# Tuning a minibinder against an acyl carrier protein

The target is an acyl carrier protein from Actinomycetes: MPPSEAVEPAPAAQANNEGDDVVDRPTARAIRSDLQSDLARVLYCDETDLSDDATFVELGLDSILGLEFLASINARYGIRENIDAVYEHPTLAQLTQYLAQRVSAQAGDR

The starting design is a 93-residue minibinder: GAAEVDRLFDEFERVVDENPDLSELVRAEVAYNRYIRRFMAGEAGAGEAGELSGEEREALRRFADRLRRLLDELPEPPEEMRRLLERLRRAVQ

Predicted structure:
Amino acid sequence: MPPSEAVEPAPAAQANNEGDDVVDRPTARAIRSDLQSDLARVLYCDETDLSDDATFVELGLDSILGLEFLASINARYGIRENIDAVYEHPTLAQLTQYLAQRVSAQAGDR
Amino acid sequence: GAAEVDRLFDEFERVVDENPDLSELVRAEVAYNRYIRRFMAGEAGAGEAGELSGEEREALRRFADRLRRLLDELPEPPEEMRRLLERLRRAVQ
Repeated sequence: MPPSEAVEPAPAAQANNEGDDVVDRPTARAIRSDLQSDLARVLYCDETDLSDDATFVELGLDSILGLEFLASINARYGIRENIDAVYEHPTLAQLTQYLAQRVSAQAGDR
Repeated sequence: GAAEVDRLFDEFERVVDENPDLSELVRAEVAYNRYIRRFMAGEAGAGEAGELSGEEREALRRFADRLRRLLDELPEPPEEMRRLLERLRRAVQ
């Protein structure tokens, strides 16, 4: 499940490098890969064009495309974030971190 | 000026929050342009507080135009949204 992407020579199929918190690492890695893939589809660009540090607005994500991106996120993870989540965490790195916490918290509350 | 625009975004956001049946695209347009406003203000730095650059004005004019078109397509847009839009257009002239 934890495919990395764009420049990783092998998808992150590491045995277990979950020193960053065993509970969260595969989820965060998978989320990052999912977001990159979804964002590339929405923007009609290659995943290699998507810097971790560029804001979504700098990458060309306007309000319409932002809603499409948000819809894919909510559907994939079974959550109901509104569009503010995308703009409050406006890079792939930041949004990945937020969603990893959000998804972990949701799992714990069920 | 810039302060009035920032107050207008606070008011746009409040009206969006108070009207949950408002179209998702209107909500997204307000959120997107609030981010654009914050981003451009951060790039301008402290020395330009109070005045809008030409680029900032153009972005706000694009926002006003897009928002007007979205509201025209709604059957019953909140009247307060139209009043805020008019204030925005005047603020960025």

The site on the target includes Val57, Ser63, Leu67, Asp84 and Tyr87 in helices, and Asp62 and Pro90 in loops. The binder meets it mainly with its second helix, where all the mutations below sit.

Every structure and binding outcome here comes from computer prediction, and none has been measured. Each variant is built from the current lead, the best design so far, and compared with it.

## What does asparagine in place of Tyr35 do?

The modelled interaction gets weaker. In the starting design, the binder's Tyr35 lies against the target's Thr55, Val57, Tyr87 and Pro90. Small, polar asparagine probably cannot cover that surface, though the variant has no reliable pose to inspect. The starting design stays in the lead.

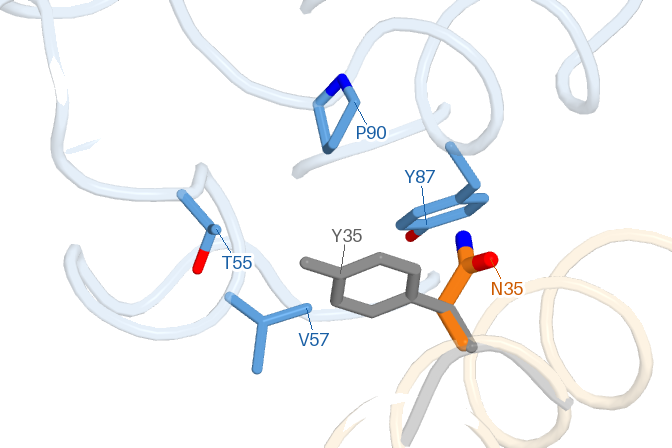
Asparagine in place of Tyr35, overlaid on the earlier pose, with the old side chain gray, the new one orange, and the target's Thr55, Val57, Tyr87 and Pro90 blue. The close-ups each come from a single predicted structure, whose polar contacts are dashed; the discussion ignores those that don't recur across predictions.

## How does isoleucine in place of Leu25 fare?

The predicted effect is about neutral. Leucine only grazes the target's Ser63, Ile64 and Leu67, whereas isoleucine rests against them. Meanwhile, the binder's Tyr35 loses touch with the target's Thr55, so the changes may cancel. The mutation is not kept.

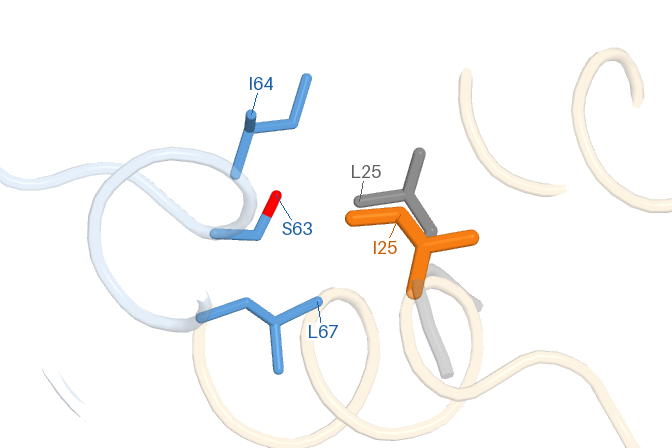
Isoleucine in place of Leu25, beside the target's Ser63, Ile64 and Leu67.

## What about methionine in place of Glu29?

This is expected to reduce affinity. The binder's glutamate makes a hydrogen bond to the target's Ser63, which methionine is poorly equipped to replace. No dependable binding geometry emerges, and Glu29 stays.

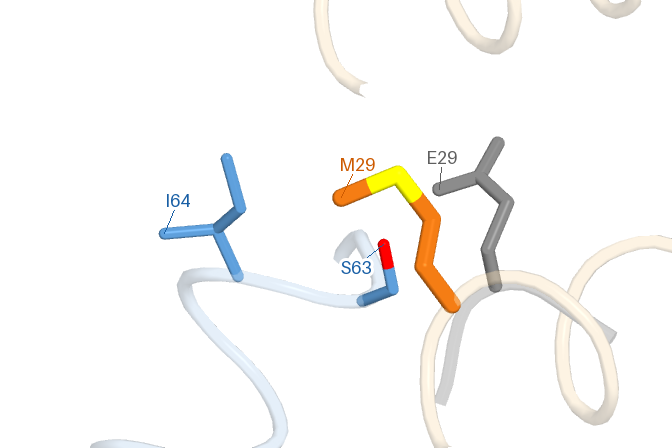
Methionine in place of Glu29, near the target's Ser63 and Ile64.

## What happens with leucine in place of Ile36?

The modelled interaction gets stronger, and this variant becomes the current lead. Both side chains touch the target's Val57, so the visible changes lie elsewhere. The binder's Tyr32 now reaches the target's Leu61, and its Phe39 meets Val57. Its Tyr35 gives up packing, including that with the target's Thr55 and Pro90, but gains a hydrogen bond to the backbone of Tyr87. Leucine suits helices better than isoleucine and may let this one settle differently.

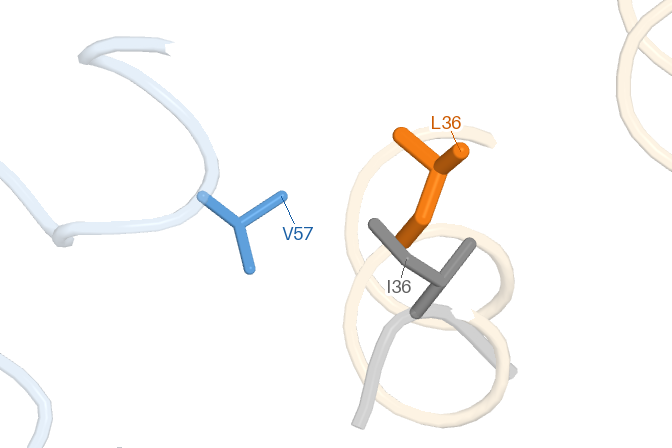
Leucine in place of Ile36, next to the target's Val57.

## How does tryptophan in place of Tyr32 fare?

The predicted effect is strongly negative. The binder's Tyr32 nestles among the target's Val57, Leu61, Asp62, Ser63 and Tyr87. Tryptophan's larger ring system may not fit there, and the variant finds no convincing placement. Tyrosine is retained.

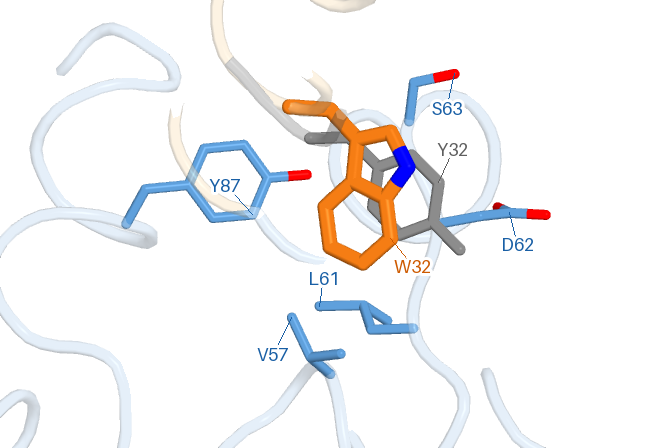
Tryptophan in place of Tyr32, among the target's Val57, Leu61, Asp62, Ser63 and Tyr87.

## What does leucine in place of Ala31 do?

It is expected to enhance affinity. Alanine touches only the target's Tyr87, while leucine extends to Asp84 as well, and the binder's Leu25 comes to rest on the target's Leu67. The longer hydrophobic side chain probably fills spare room beside the Tyr87 ring. Leu31 joins Leu36 in the current lead.

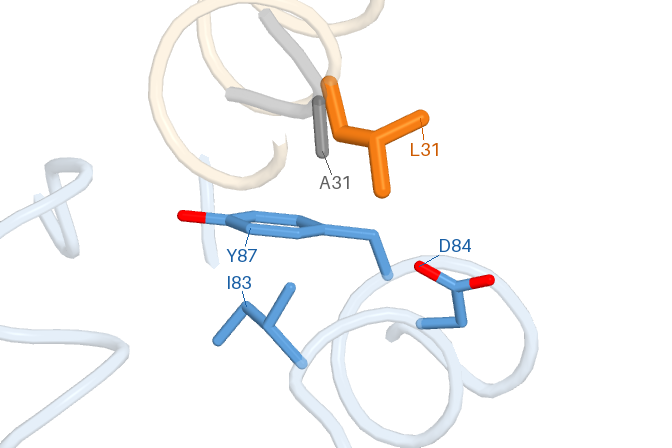
Leucine in place of Ala31, with the target's Ile83, Asp84 and Tyr87.

## What does asparagine in place of Tyr35 do in this background?

The modelled interaction gets much stronger, making this variant the current lead. Asparagine lets go of the target's Val57 but, like the tyrosine, lies against Tyr87 and hydrogen-bonds to its backbone. The binder's Arg34 gains its own bond to that backbone and a salt bridge to the target's Glu88, while its Arg27 meets the target's Ile83.

The same mutation was unfavorable in the starting design. With Leu31 and Leu36 present, the bulky ring may be dispensable, and removing it may let the arginines approach. Which leucine allows this is untested.

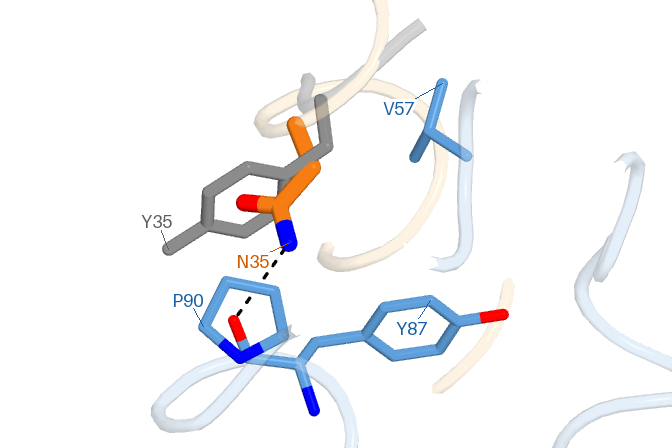
Asparagine in place of Tyr35, with the target's Val57, Tyr87 and Pro90.

## What happens with glutamine in place of Glu29?

Predicted affinity falls sharply, so the lead is unchanged. Glutamate both touches and hydrogen-bonds to the target's Ser63. Glutamine has nearly the same shape and can also form hydrogen bonds, yet it yields no trustworthy pose. This suggests that the charged carboxylate itself matters.

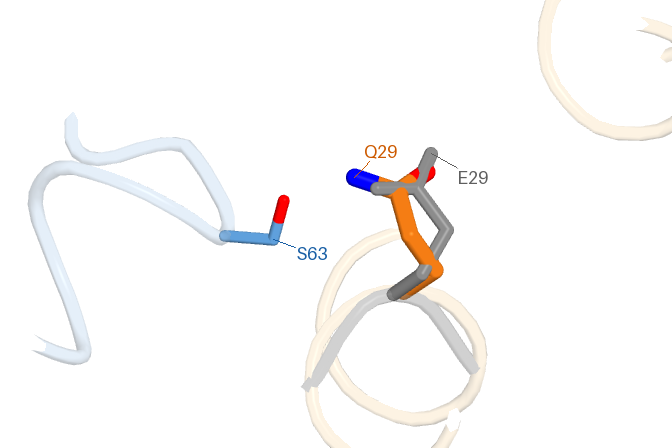
Glutamine in place of Glu29, overlaid on the earlier pose beside the target's Ser63.

## What about isoleucine in place of Leu31?

This is expected to reduce affinity greatly. Isoleucine keeps contact with the target's Tyr87 but misses Asp84, and the binder's Arg34 loses its bond to the Tyr87 backbone. The binder's Glu13 and Asp17 move away from like charges on the target, Glu88 and Asp84, without rescuing the result. Like alanine, isoleucine seems to lack leucine's reach, so Leu31 stays.

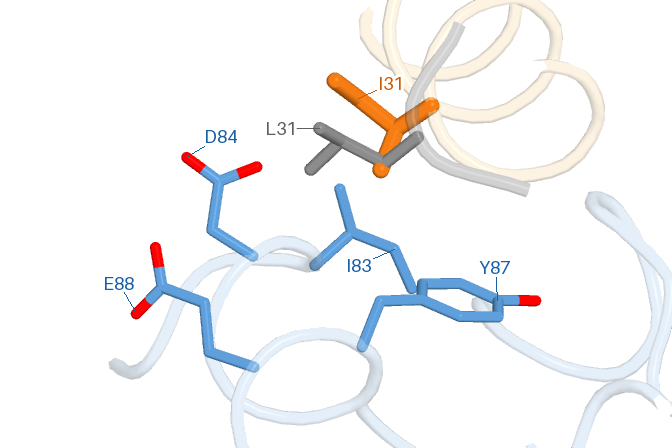
Isoleucine in place of Leu31, with the target's Ile83, Asp84, Tyr87 and Glu88.

## How does serine in place of Ala28 fare?

The predicted effect is negative. Serine keeps alanine's contacts with the target's Ser63, Leu67 and Ile83 and adds a hydrogen bond to the Ser63 backbone. However, the binder's Tyr32 loses the target's Leu61. Burying a hydroxyl in this largely hydrophobic spot may cost more than the bond returns, and alanine is retained.

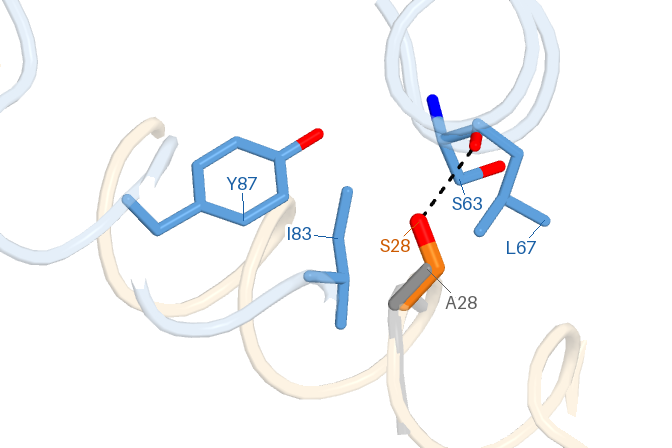
Serine in place of Ala28, with the target's Ser63, Leu67, Ile83 and Tyr87.

## What does arginine in place of Phe39 do?

The modelled interaction gets far weaker. Phenylalanine covers the target's Val57 and Glu58, while arginine touches only Glu58 and forms no salt bridge. The binder's Arg34 also loses its backbone bond to the target's Tyr87. Hydrophobic cover for Val57 appears more valuable than an opposite charge near Glu58, and Phe39 stays.

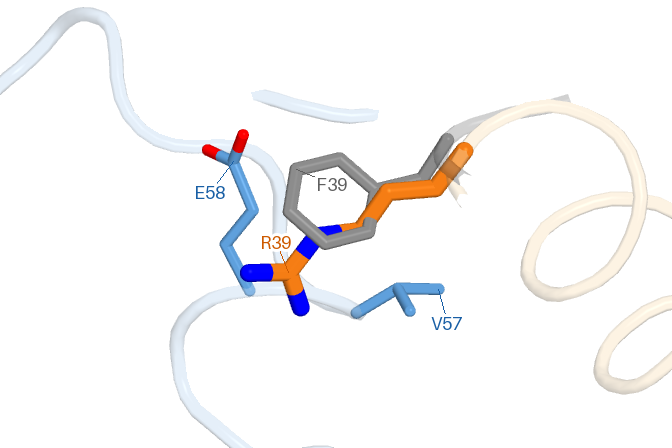
Arginine in place of Phe39, beside the target's Val57 and Glu58.

## What about glutamine in place of Tyr32?

A large drop in affinity is predicted, and the variant is set aside. Flexible, polar glutamine probably cannot reproduce the ring's broad contact with the target's Val57, Leu61, Asp62, Ser63 and Tyr87. Its placement is too uncertain to read new contacts from.

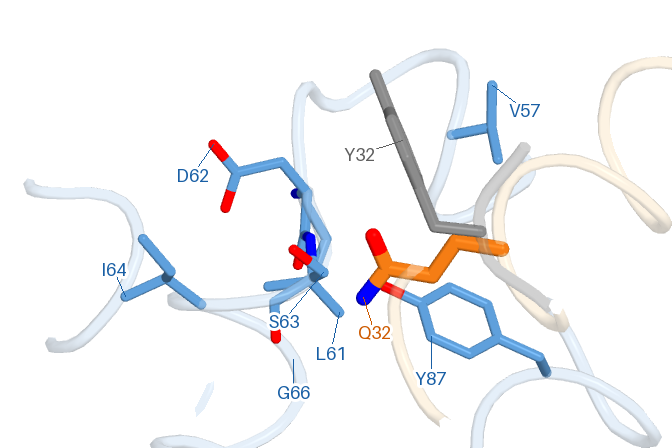
Glutamine in place of Tyr32, overlaid on the earlier pose among the target's Val57, Leu61, Asp62, Ser63, Ile64, Gly66 and Tyr87.

## What happens with lysine in place of Glu29?

The predicted effect is heavily negative, and the lead holds. Lysine reverses the charge and cannot accept a hydrogen bond from the target's Ser63. As with methionine and glutamine, no reliable pose results, again pointing to the carboxylate.

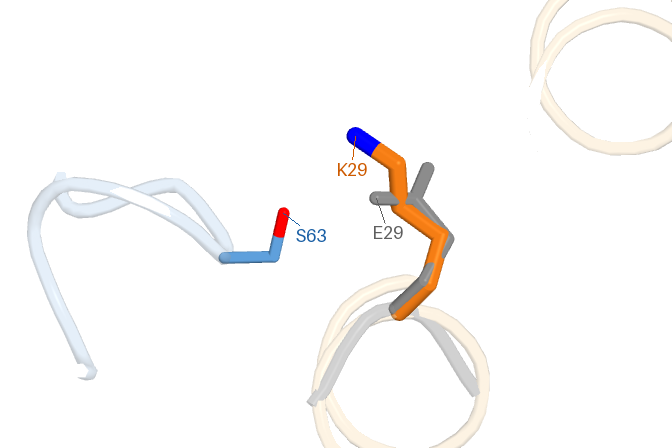
Lysine in place of Glu29, overlaid on the earlier pose beside the target's Ser63.

## How does leucine in place of Tyr32 fare?

It is expected to reduce affinity substantially. Leucine still touches the target's Val57, Asp62 and Ser63 and picks up Ile83, but loses Leu61 and Tyr87. The binder's Leu25 gains contact with the target's Ser63, while its Arg34 loses the Tyr87 backbone bond. Taken with tryptophan and glutamine, this suggests that the spot suits tyrosine's particular size and shape. Tyr32 remains.

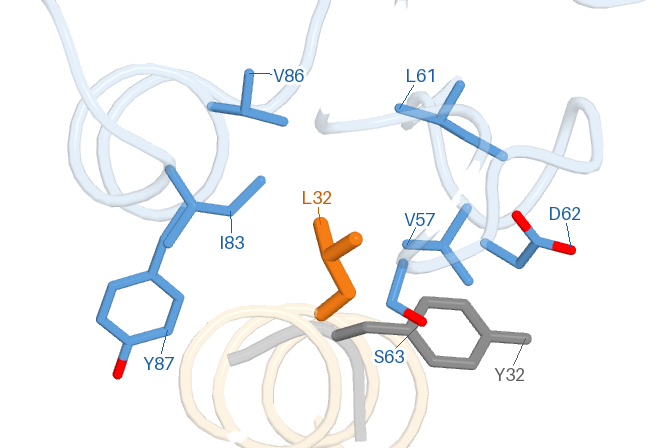
Leucine in place of Tyr32, among the target's Val57, Leu61, Asp62, Ser63, Ile83, Val86 and Tyr87.

## What does valine in place of Leu25 do?

The modelled interaction gets weaker, so leucine is kept. Leucine rests on the target's Leu67, which the shorter valine only brushes. Isoleucine was tolerated in the starting design, so length probably matters more than branching here.

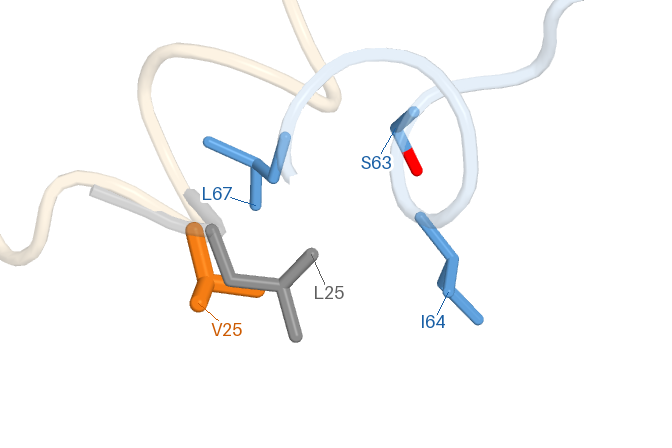
Valine in place of Leu25, near the target's Ser63, Ile64 and Leu67.

## What about proline in place of Arg27?

Predicted affinity drops steeply, and the variant is dropped. Arginine lies against the target's Ile83 and forms a salt bridge with Asp84. Proline removes that charge and tends to distort helices. Either could explain the result, and without a dependable pose they cannot be separated.

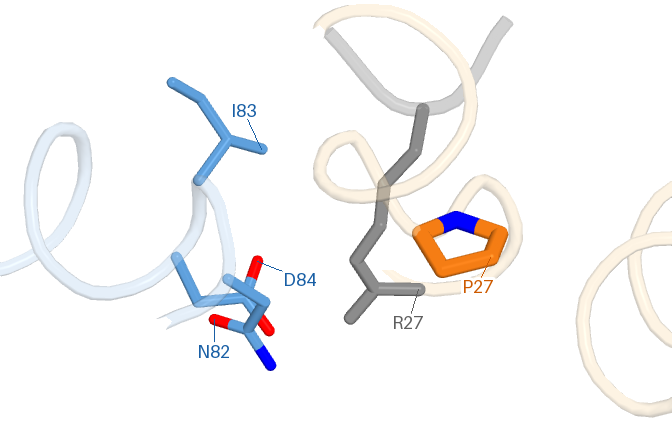
Proline in place of Arg27, near the target's Asn82, Ile83 and Asp84.

## What does this target want from a binder?

The best design overall carries Leu31, Asn35 and Leu36. Its modelled interaction is far stronger than the starting design's, and its interface is predicted with confidence.

Its sequence is: GAAEVDRLFDEFERVVDENPDLSELVRAEVLYNRNLRRFMAGEAGAGEAGELSGEEREALRRFADRLRRLLDELPEPPEEMRRLLERLRRAVQ

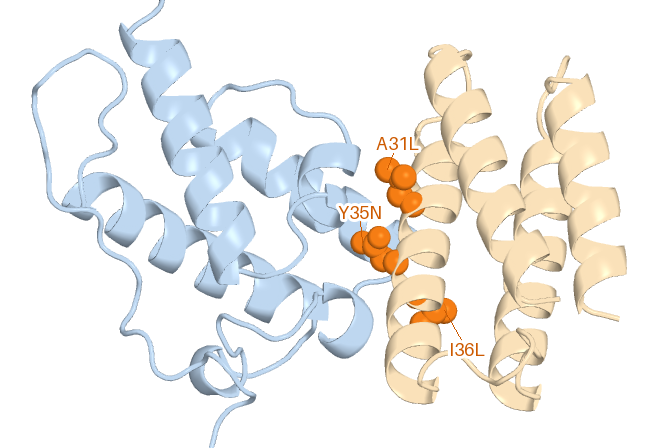
The final complex, with the target pale blue, the binder pale orange, and side chains that differ from the start as orange spheres.

At the center, the predictions favor tyrosine at binder position 32, spanning the target's Val57, Leu61 and Tyr87, and glutamate at 29, bonding to the target's Ser63. Around these they favor hydrophobic side chains of fitting shape: a small alanine at 28, leucine at 25 against the target's Leu67, leucine at 31 across Asp84 and Tyr87, and Leu36 and Phe39 over Val57.

Toward the target's acidic Asp84 and Glu88, the favored design places Arg27 and Arg34 in salt bridges, although Arg34 was never varied. Asparagine at binder position 35 bonds to the target's Tyr87 backbone, but was favored only once both new leucines were present.

The predictions argue against the replacements tried for the binder's Glu29 and Tyr32, and against valine at 25, proline at 27, serine at 28, isoleucine at 31 and arginine at 39. They also show that a mutation rejected in one background can deserve another try once its neighbors change.